A phenylalanine sits just ahead of the acidic tail of this target, a CAP-Gly domain-containing protein, and presents its ring to the nanobody that serves as the binder. Every structure and binding outcome below comes from computation rather than measurement.

Target: MGKYNPEEAARREAEKKREEEEEENAVKKIAVNDRCLVSVPGQPVRKGQVMYVGKTEFKPGWWVGIKYDEPMGKNDGTVAGKQYFSCAPKYGGFVKPIHVEVGDFPEDDDLGLDDEL

Starting nanobody: QVQLQESGGGLVQAGGSLRLSCAASGRTSSIPLVGWFRQAPGKEREFVATIFLRSGHSYYTDSVKGRFTISRDNAKNTVYLQMNSLKPDDTAVYYCAALDYGKVRGYTLEDSGYWGQGTQVTVSS

Modelled complex:
């Protein structure tokens, strides 16, 4: 008996397929060099530039590599010895496509310089 | 200078459905992200779902996946939360929050957003 449950297994399989379809649809709208906003619940909302869109060796599925505007990432574009893009340390990160919104998200001026004029 | 108003809460039996609305007014043209949160008595406020208004990309906490659907109508400046198969554990005050674009640096949606007043959802056994 253990953990096997045919109904639960079928439900999990259907959920996986739905998630894969959502990922594929999401990545069609994301291109390298797009400005973006990244939102993962419980984490600060971050702005950045899309540097990579594709499959990776560290985990299955579609991934979006981002160079954040601030050092709020985990890497420099290299993960487990493979370089996907290049940026300063701690500025790079990878997220699932559903956490990315591309659009008119220009970099903030440093310390709000426009507000000082 | 964004105001949010939730509506659609109420009393419903377990297994039932409700649709919550979050209507935004004021300077809404630059809002990129809206979320729903909830707070049950004696508990901390928790994340329920978010939606990016341009793309429609959405994300849900595990306990509501498959039962709740977040959607938006940008022409009406309104975000919806369709709640199906409701459980007593879903009983809470539901709040919507919209990203305050000027505070996006280094803050969560919960800390940097405009907030509504909340709407009570009560699910009876």
């Amino acid at each position: 008996m253990g953990k096997y449950n045919p109904e639960e297994a079928a439900r999990r399989e259907a959920e996986k397929k739905r998630e894969e379809e959502e990922e594929e649809n999401a990545v069609k709208k994301i291109a390298v060099n797009d400005r973006c906003l990244v939102s993962v619940p419980g984490q600060p909302v971050r702005k950045g530039q899309v540097m990579y869109v594709g499959k990776t060796e560290f985990k299955p599925g579609w991934w979006v590599g981002i160079k954040y505007d601030e050092p709020m990432g985990k890497n420099d574009g290299t993960v487990a010895g493979k370089q996907y893009f290049s940026c300063a340390p701690k500025y790079g990160g990878f997220v699932k496509p559903i956490h990315v919104e591309v659009g008119d998200f220009p970099e903030d001026d440093d310390l709000g310089l426009d507000d000082e004029l | 200078q964004v105001q949010l108003q939730e509506s659609g809460g109420g009393l419903v039996q377990a297994g039932g459905s409700l649709r919550l609305s979050c209507a935004a007014s004021g300077r809404t043209s630059s809002i990129p992200l809206v979320g729903w949160f909830r707070q049950a008595p004696g508990k901390e406020r928790e994340f329920v779902a978010t939606i990016f208004l341009r793309s429609g990309h959405s994300y849900y906490t595990d306990s509501v996946k498959g039962r709740f659907t977040i959607s938006r109508d940008n022409a009406k400046n309104t975000v919806y939360l369709q709640m199906n198969s409701l459980k007593p554990d879903d009983t809470a005050v539901y709040y919507c929050a919209a990203l305050d674009y000027g505070k996006v640096r280094g803050y969560t949606l919960e800390d940097s957003g405009y907030w509504g007043q909340g709407t009570q959802v009560t699910v009876s056994s």

Numbering is sequential along each chain, not by an antibody scheme. All swaps are in the binder, and each variant is built on and compared with the incumbent, the best design so far.

## Variant 1: positions 57, 101 and 105

Asparagine goes in place of His57, aspartate in place of Tyr101, and phenylalanine in place of Arg105. His57 rests on target Ala26 and Ile98 and hydrogen-bonds to the target's Val100 backbone. Tyr101 lies against target Phe105, and Arg105 forms salt bridges with target Glu70 and Asp108.

The computed result is much weaker binding. No reliable pose emerges, so no single swap can be blamed, though trading a positive charge for a negative one near an acidic tail looks unhelpful.

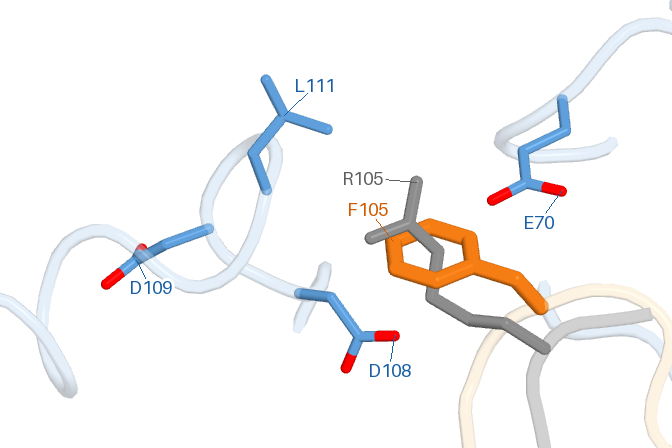
Phenylalanine in place of Arg105, laid onto the earlier pose near target Glu70 and Asp108, with the old side chain gray, the new one orange and target residues blue. In every panel, a dashed line is a polar contact in that particular model; a bond that most other predictions lack is treated as absent in the text.

## Variant 2: position 57

Here the only swap is asparagine in place of His57, the CDR2 residue against target Ala26, Ile98 and Val100.

This variant is predicted to be an improved binder and becomes the incumbent. Asn57 only brushes those residues, but binder Ser55 gains a backbone hydrogen bond to target Lys29. The smaller side chain may let the loop settle better.

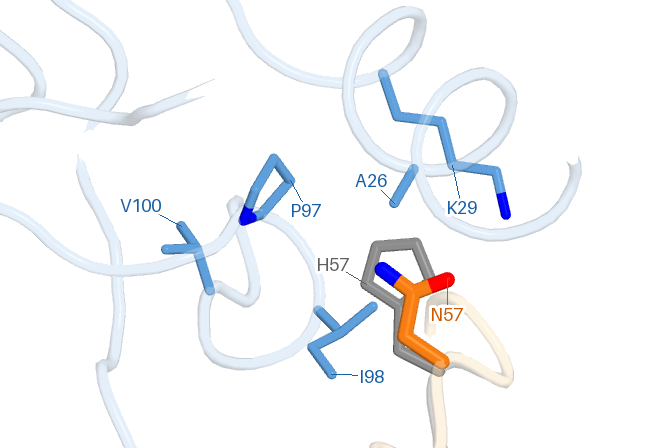
Asparagine in place of His57, with target Ala26, Lys29, Ile98 and Val100.

## Variant 3: positions 53, 99 and 106

Isoleucine goes in place of both Leu53 and Leu99, and alanine in place of Gly106. Leu53 grazes target Glu101, Leu99 packs against target Val45, and Gly106 skims target Pro44, Val45 and Met72.

The predicted effect on binding is detrimental. Binder Leu33 gains contact with target Ser39, but Ile99 hardly reaches Val45. Isoleucine's earlier branching may fit poorly there, though the other swaps could contribute.

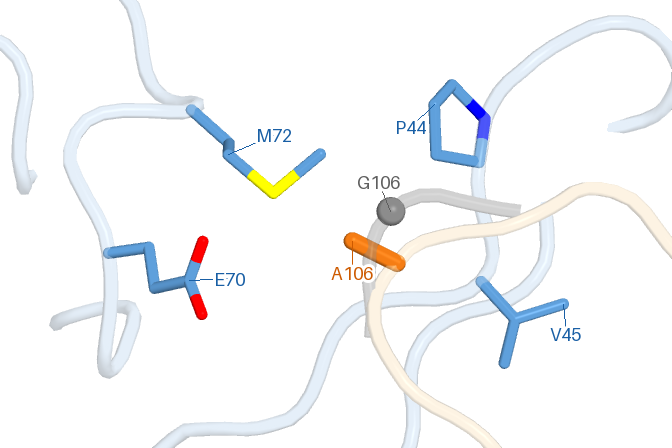
Alanine in place of Gly106, with target Pro44, Val45 and Met72.

## Variant 4: positions 52, 99 and 106

The binder takes leucine in place of Phe52, alanine in place of Leu99, and alanine in place of Gly106. Phe52 covers target Ser39, His99, Val100 and Glu101, while the other two sit by target Val45.

What follows in the model is severe impairment, with no dependable pose. Shrinking two hydrophobic contacts at once probably removes too much buried surface.

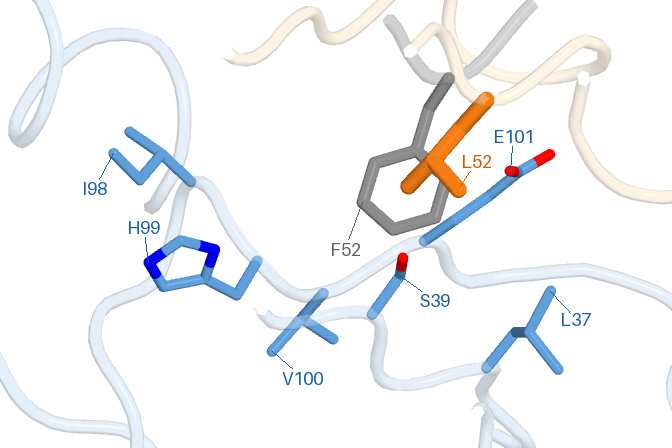
Leucine in place of Phe52, with target Ser39, His99, Val100 and Glu101.

## Variant 5: positions 99 and 107

This variant has glutamate in place of Leu99 and asparagine in place of Tyr107. Both original residues meet target Val45, the leucine by packing and the tyrosine by a backbone-to-backbone hydrogen bond.

Binding is computed to be far weaker, and the complex cannot be placed confidently. A charge against hydrophobic valine is the likelier culprit, but neither swap is tested alone.

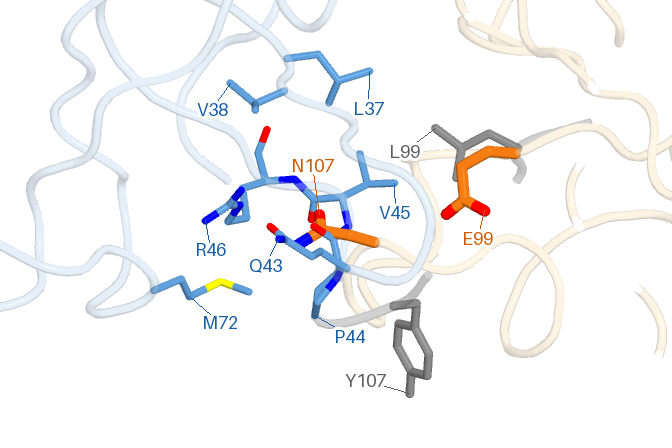
Glutamate in place of Leu99 and asparagine in place of Tyr107, laid onto the earlier pose near target Pro44, Val45 and Arg46.

## Variant 6: positions 54 and 107

Glycine goes in place of Arg54 and arginine in place of Tyr107. The old residues hydrogen-bond through their backbones, to target Glu101 and Val45 respectively.

The variant behaves as a better binder in the prediction, and both swaps join Asn57 in the incumbent. Both hydrogen bonds survive, as main-chain bonds often do when side chains change. The contacts do not explain the gain.

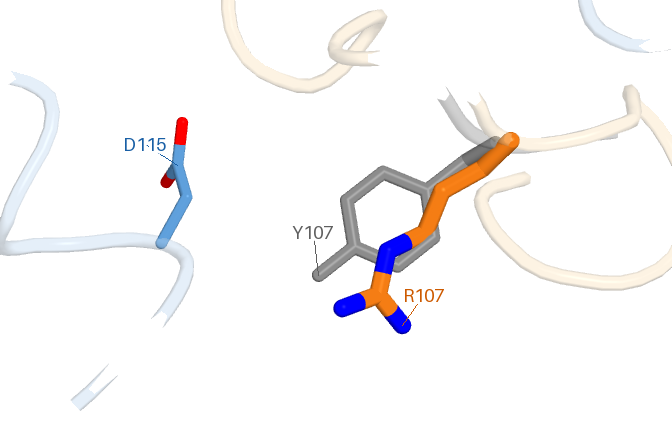
Arginine in place of Tyr107, with target Asp115.

## Variant 7: position 110

The swap is tryptophan in place of Glu110, a CDR3 residue in only faint contact with target Gly42.

Its modelled effect is strongly detrimental. Trp110 merely grazes target Val45. Some packing appears elsewhere, but binder Arg107 loses its backbone bond to Val45, Tyr101 its hydrogen bond to target Lys47, and Thr108 its contact with target Gln43. The bulky ring seems to displace CDR3.

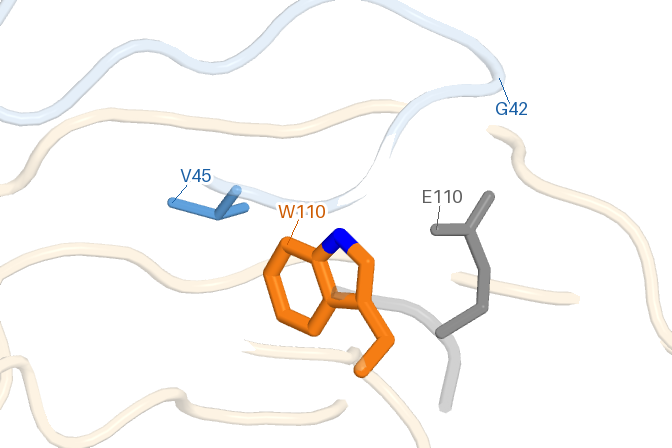
Tryptophan in place of Glu110, with target Gly42 and Val45.

## Variant 8: positions 58 and 108

The binder receives glycine in place of Ser58, which brushes target Ile98, and aspartate in place of Thr108, which rests on target Gln43.

Impaired binding is the predicted consequence. Asp108 only skims target Pro44 and Val45. Binder Ser55 loses its bond to target Lys29, and Tyr101 loses its bond to target Lys47 and its packing on target Phe105. Losses this widespread suggest that both loops shift.

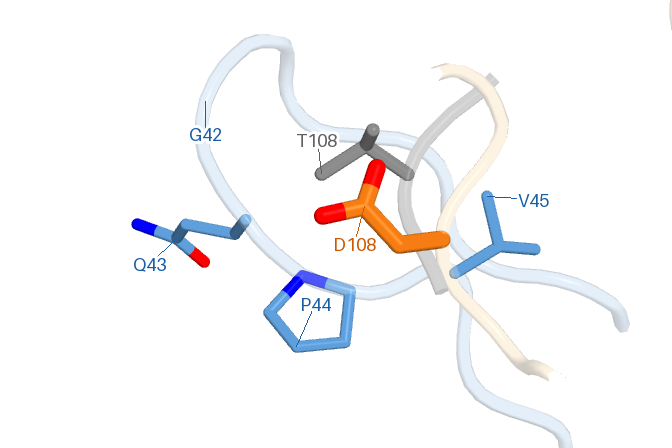
Aspartate in place of Thr108, with target Gln43, Pro44 and Val45.

## Variant 9: positions 32, 101 and 107

Glycine goes in place of Pro32, tryptophan in place of Tyr101, and tyrosine in place of Arg107. Pro32, in CDR1, lies against target Leu37 and Phe105. Tyr101 contacts target Phe105 and Lys47, and Arg107 bonds to the target's Val45 backbone.

The computation gives much weaker binding. Position 107 keeps its bond, but Gly32 makes no lasting contact and Trp101 retains only Phe105. Thinner coverage of this hydrophobic patch is a plausible cause.

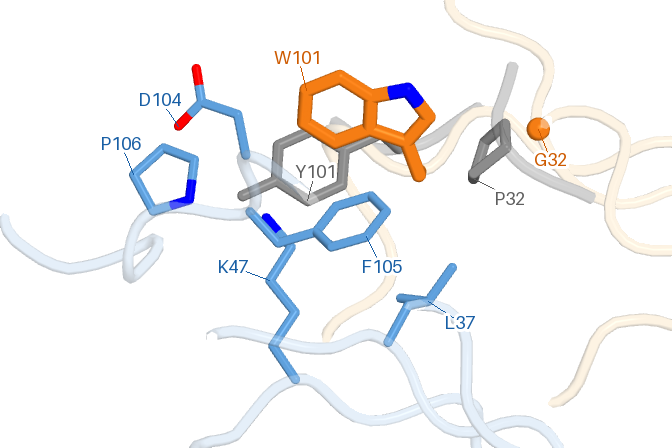
Tryptophan in place of Tyr101 and glycine in place of Pro32, with target Leu37, Lys47 and Phe105.

## Variant 10: positions 57 and 58

This one carries tyrosine in place of Asn57 and isoleucine in place of Ser58. In the incumbent, Asn57 packs against target Ile98 and Ser58 touches it lightly.

It is modelled as a badly compromised binder. Tyr57 packs against target Ala26 and Ile98 and hydrogen-bonds to the Ala26 backbone. However, Ile58 makes no stable contact, and the binder loses Ser55's bond to target Lys29 and Thr108's contact with target Gln43. As with histidine, a ring at 57 may crowd the loop, though Ile58 could share the blame.

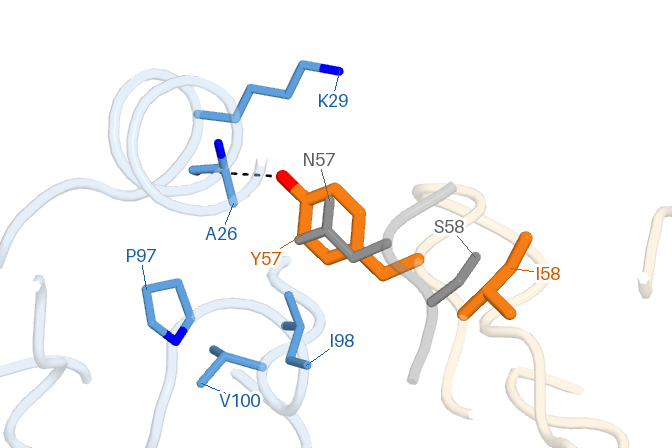
Tyrosine in place of Asn57 and isoleucine in place of Ser58, with target Ala26, Lys29 and Ile98.

## Variant 11: position 55

Lysine goes in place of Ser55, which makes backbone hydrogen bonds to target Lys29 and Glu101, plus a side-chain bond to Glu101.

The predicted effect is very unfavorable. Lys55 keeps the backbone bonds and lies against both residues, but the side-chain bond disappears and no salt bridge replaces it. Serine's short hydroxyl probably fits Glu101 better, and lysine also brings like charge close to Lys29.

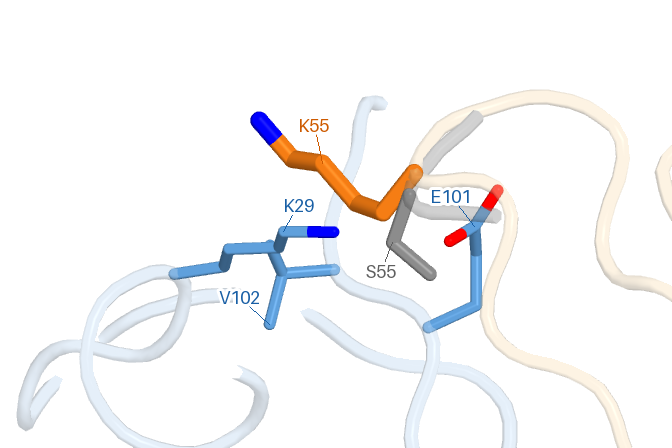
Lysine in place of Ser55, with target Lys29 and Glu101.

## Variant 12: positions 52, 99 and 109

The binder gets valine in place of both Phe52 and Leu99, and isoleucine in place of Leu109. Phe52 spans target Ser39 and His99 through Glu101. Leu99 packs against target Val45, which Leu109 just reaches.

A large impairment is predicted, without a trustworthy pose. All three replacements are hydrophobic, which suggests that size and shape matter here too.

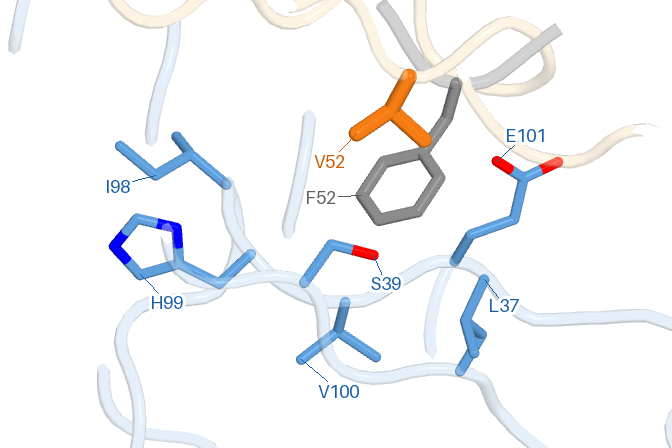
Valine in place of Phe52, with target Ser39, His99, Val100 and Glu101.

## Variant 13: position 32

The swap is leucine in place of Pro32, which sits against target Leu37 and Phe105.

Computed binding is weaker. Leu32 keeps both contacts and binder Thr108 gains one with target Pro44, but Tyr101 stops packing against target Lys47. Proline's compact, rigid ring may hold CDR1 in a way that neither leucine nor glycine can.

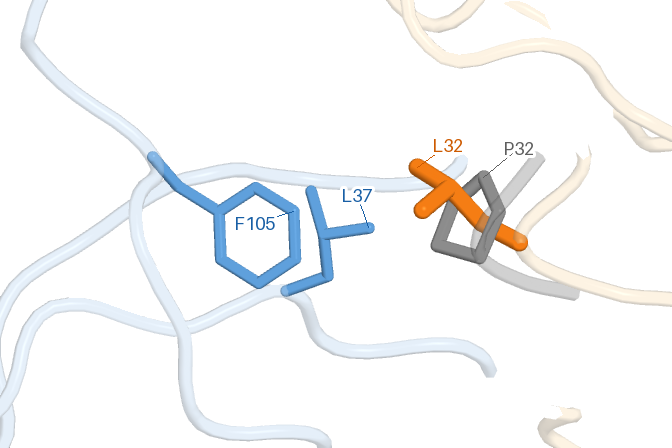
Leucine in place of Pro32, with target Leu37 and Phe105.

## Variant 14: position 102

Isoleucine goes in place of Gly102, a CDR3 residue with no consistent target contact.

The variant is predicted to be roughly equivalent to the incumbent and is not kept. Ile102 finds no partner either. Binder Tyr101 loses its hydrogen bond to target Lys47, which hints that this bond is dispensable.

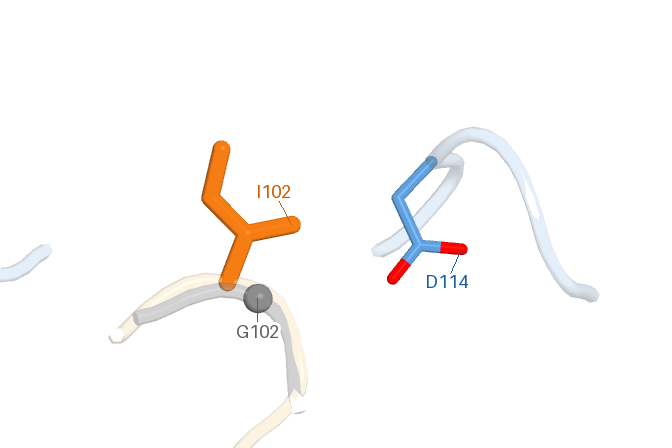
Isoleucine in place of Gly102, with target Asp114.

## Variant 15: positions 101, 103 and 105

Methionine goes in place of Tyr101, valine in place of Lys103, and glycine in place of Arg105. Tyr101 contacts target Lys47 and Phe105, and Lys103 has no regular partner. Arg105 by now only brushes target Glu70 and the acidic tail.

The modelled effect is favorable, and all three swaps enter the incumbent. Met101 packs against target Leu37 and Phe105, Val103 stays out of contact, and Gly105 adds a backbone-to-backbone bond with target Val45. Binder Val104 and Thr108 gain contacts with target Arg46 and Gly42, respectively. Flexible methionine and glycine may let CDR3 lie closer, though the credit cannot be divided.

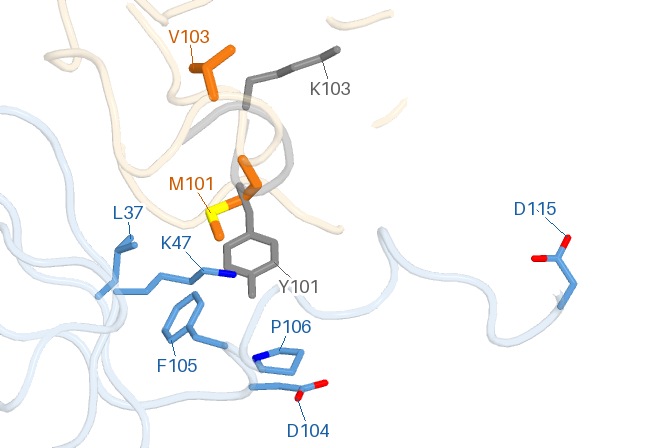
Methionine in place of Tyr101 and valine in place of Lys103, with target Leu37, Lys47 and Phe105.

## Variant 16: positions 55 and 108

The binder takes tyrosine in place of Ser55, which bonds to target Lys29 and Glu101, and histidine in place of Thr108, which rests on target Gly42 and Gln43.

What follows is a steep predicted loss of binding. Tyr55 adds packing and a bond to the Lys29 backbone but lacks the side-chain bond to Glu101. His108 lies on target Gln43 and Pro44, and binder Val104 loses its packing on target Leu37, Val45 and Arg46. The larger side chains probably unseat CDR3.

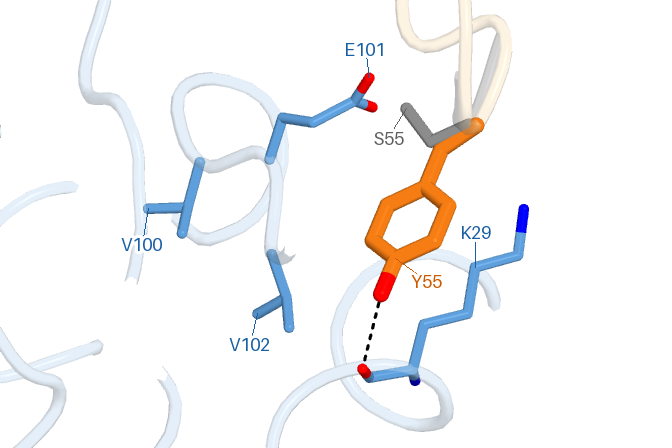
Tyrosine in place of Ser55, with target Lys29, Glu101 and Val102.

## What the target wants

The best design overall is variant 15, which carries Gly54, Asn57, Met101, Val103, Gly105 and Arg107. It has a confidently modelled interface and is predicted to bind far better than the starting nanobody.

Final nanobody: QVQLQESGGGLVQAGGSLRLSCAASGRTSSIPLVGWFRQAPGKEREFVATIFLGSGNSYYTDSVKGRFTISRDNAKNTVYLQMNSLKPDDTAVYYCAALDMGVVGGRTLEDSGYWGQGTQVTVSS

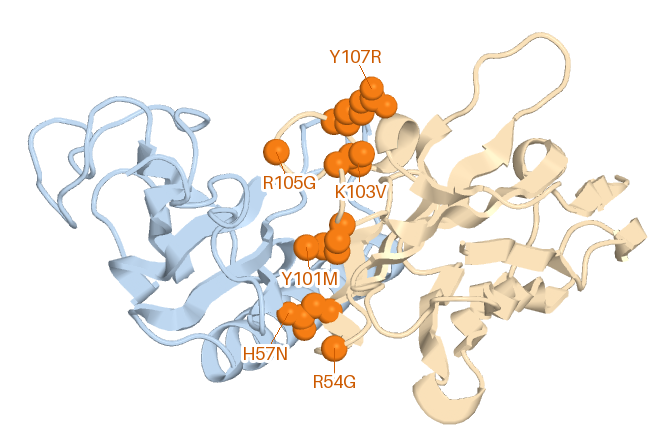
The final complex, with the target pale blue, the binder pale orange and the side chains that differ from the start as orange spheres.

The predictions favor hydrophobic coverage of target Leu37, Val45 and Phe105, shared among binder Pro32, Leu99, Met101 and Val104. They also favor main-chain bonds to Val45 from binder positions 105 and 107, with compact Thr108 against target Gly42 and Gln43.

Around CDR2, they favor aromatics at binder Phe52 and Tyr59 over target His99, and small residues at 54, 55 and 57, especially the serine that bonds to target Glu101. In the framework, Phe47 meets target Pro41 and Lys65 pairs with target Glu19, though neither is varied.

The predictions argue against bulk at binder positions 55 and 110 and against replacing Pro32. On the less direct evidence of combined swaps, they also disfavor shrinking Phe52, changing Leu99 or Thr108, and putting a ring at 57. Extra contacts at one position are not expected to pay when they cost hydrogen bonds and packing elsewhere.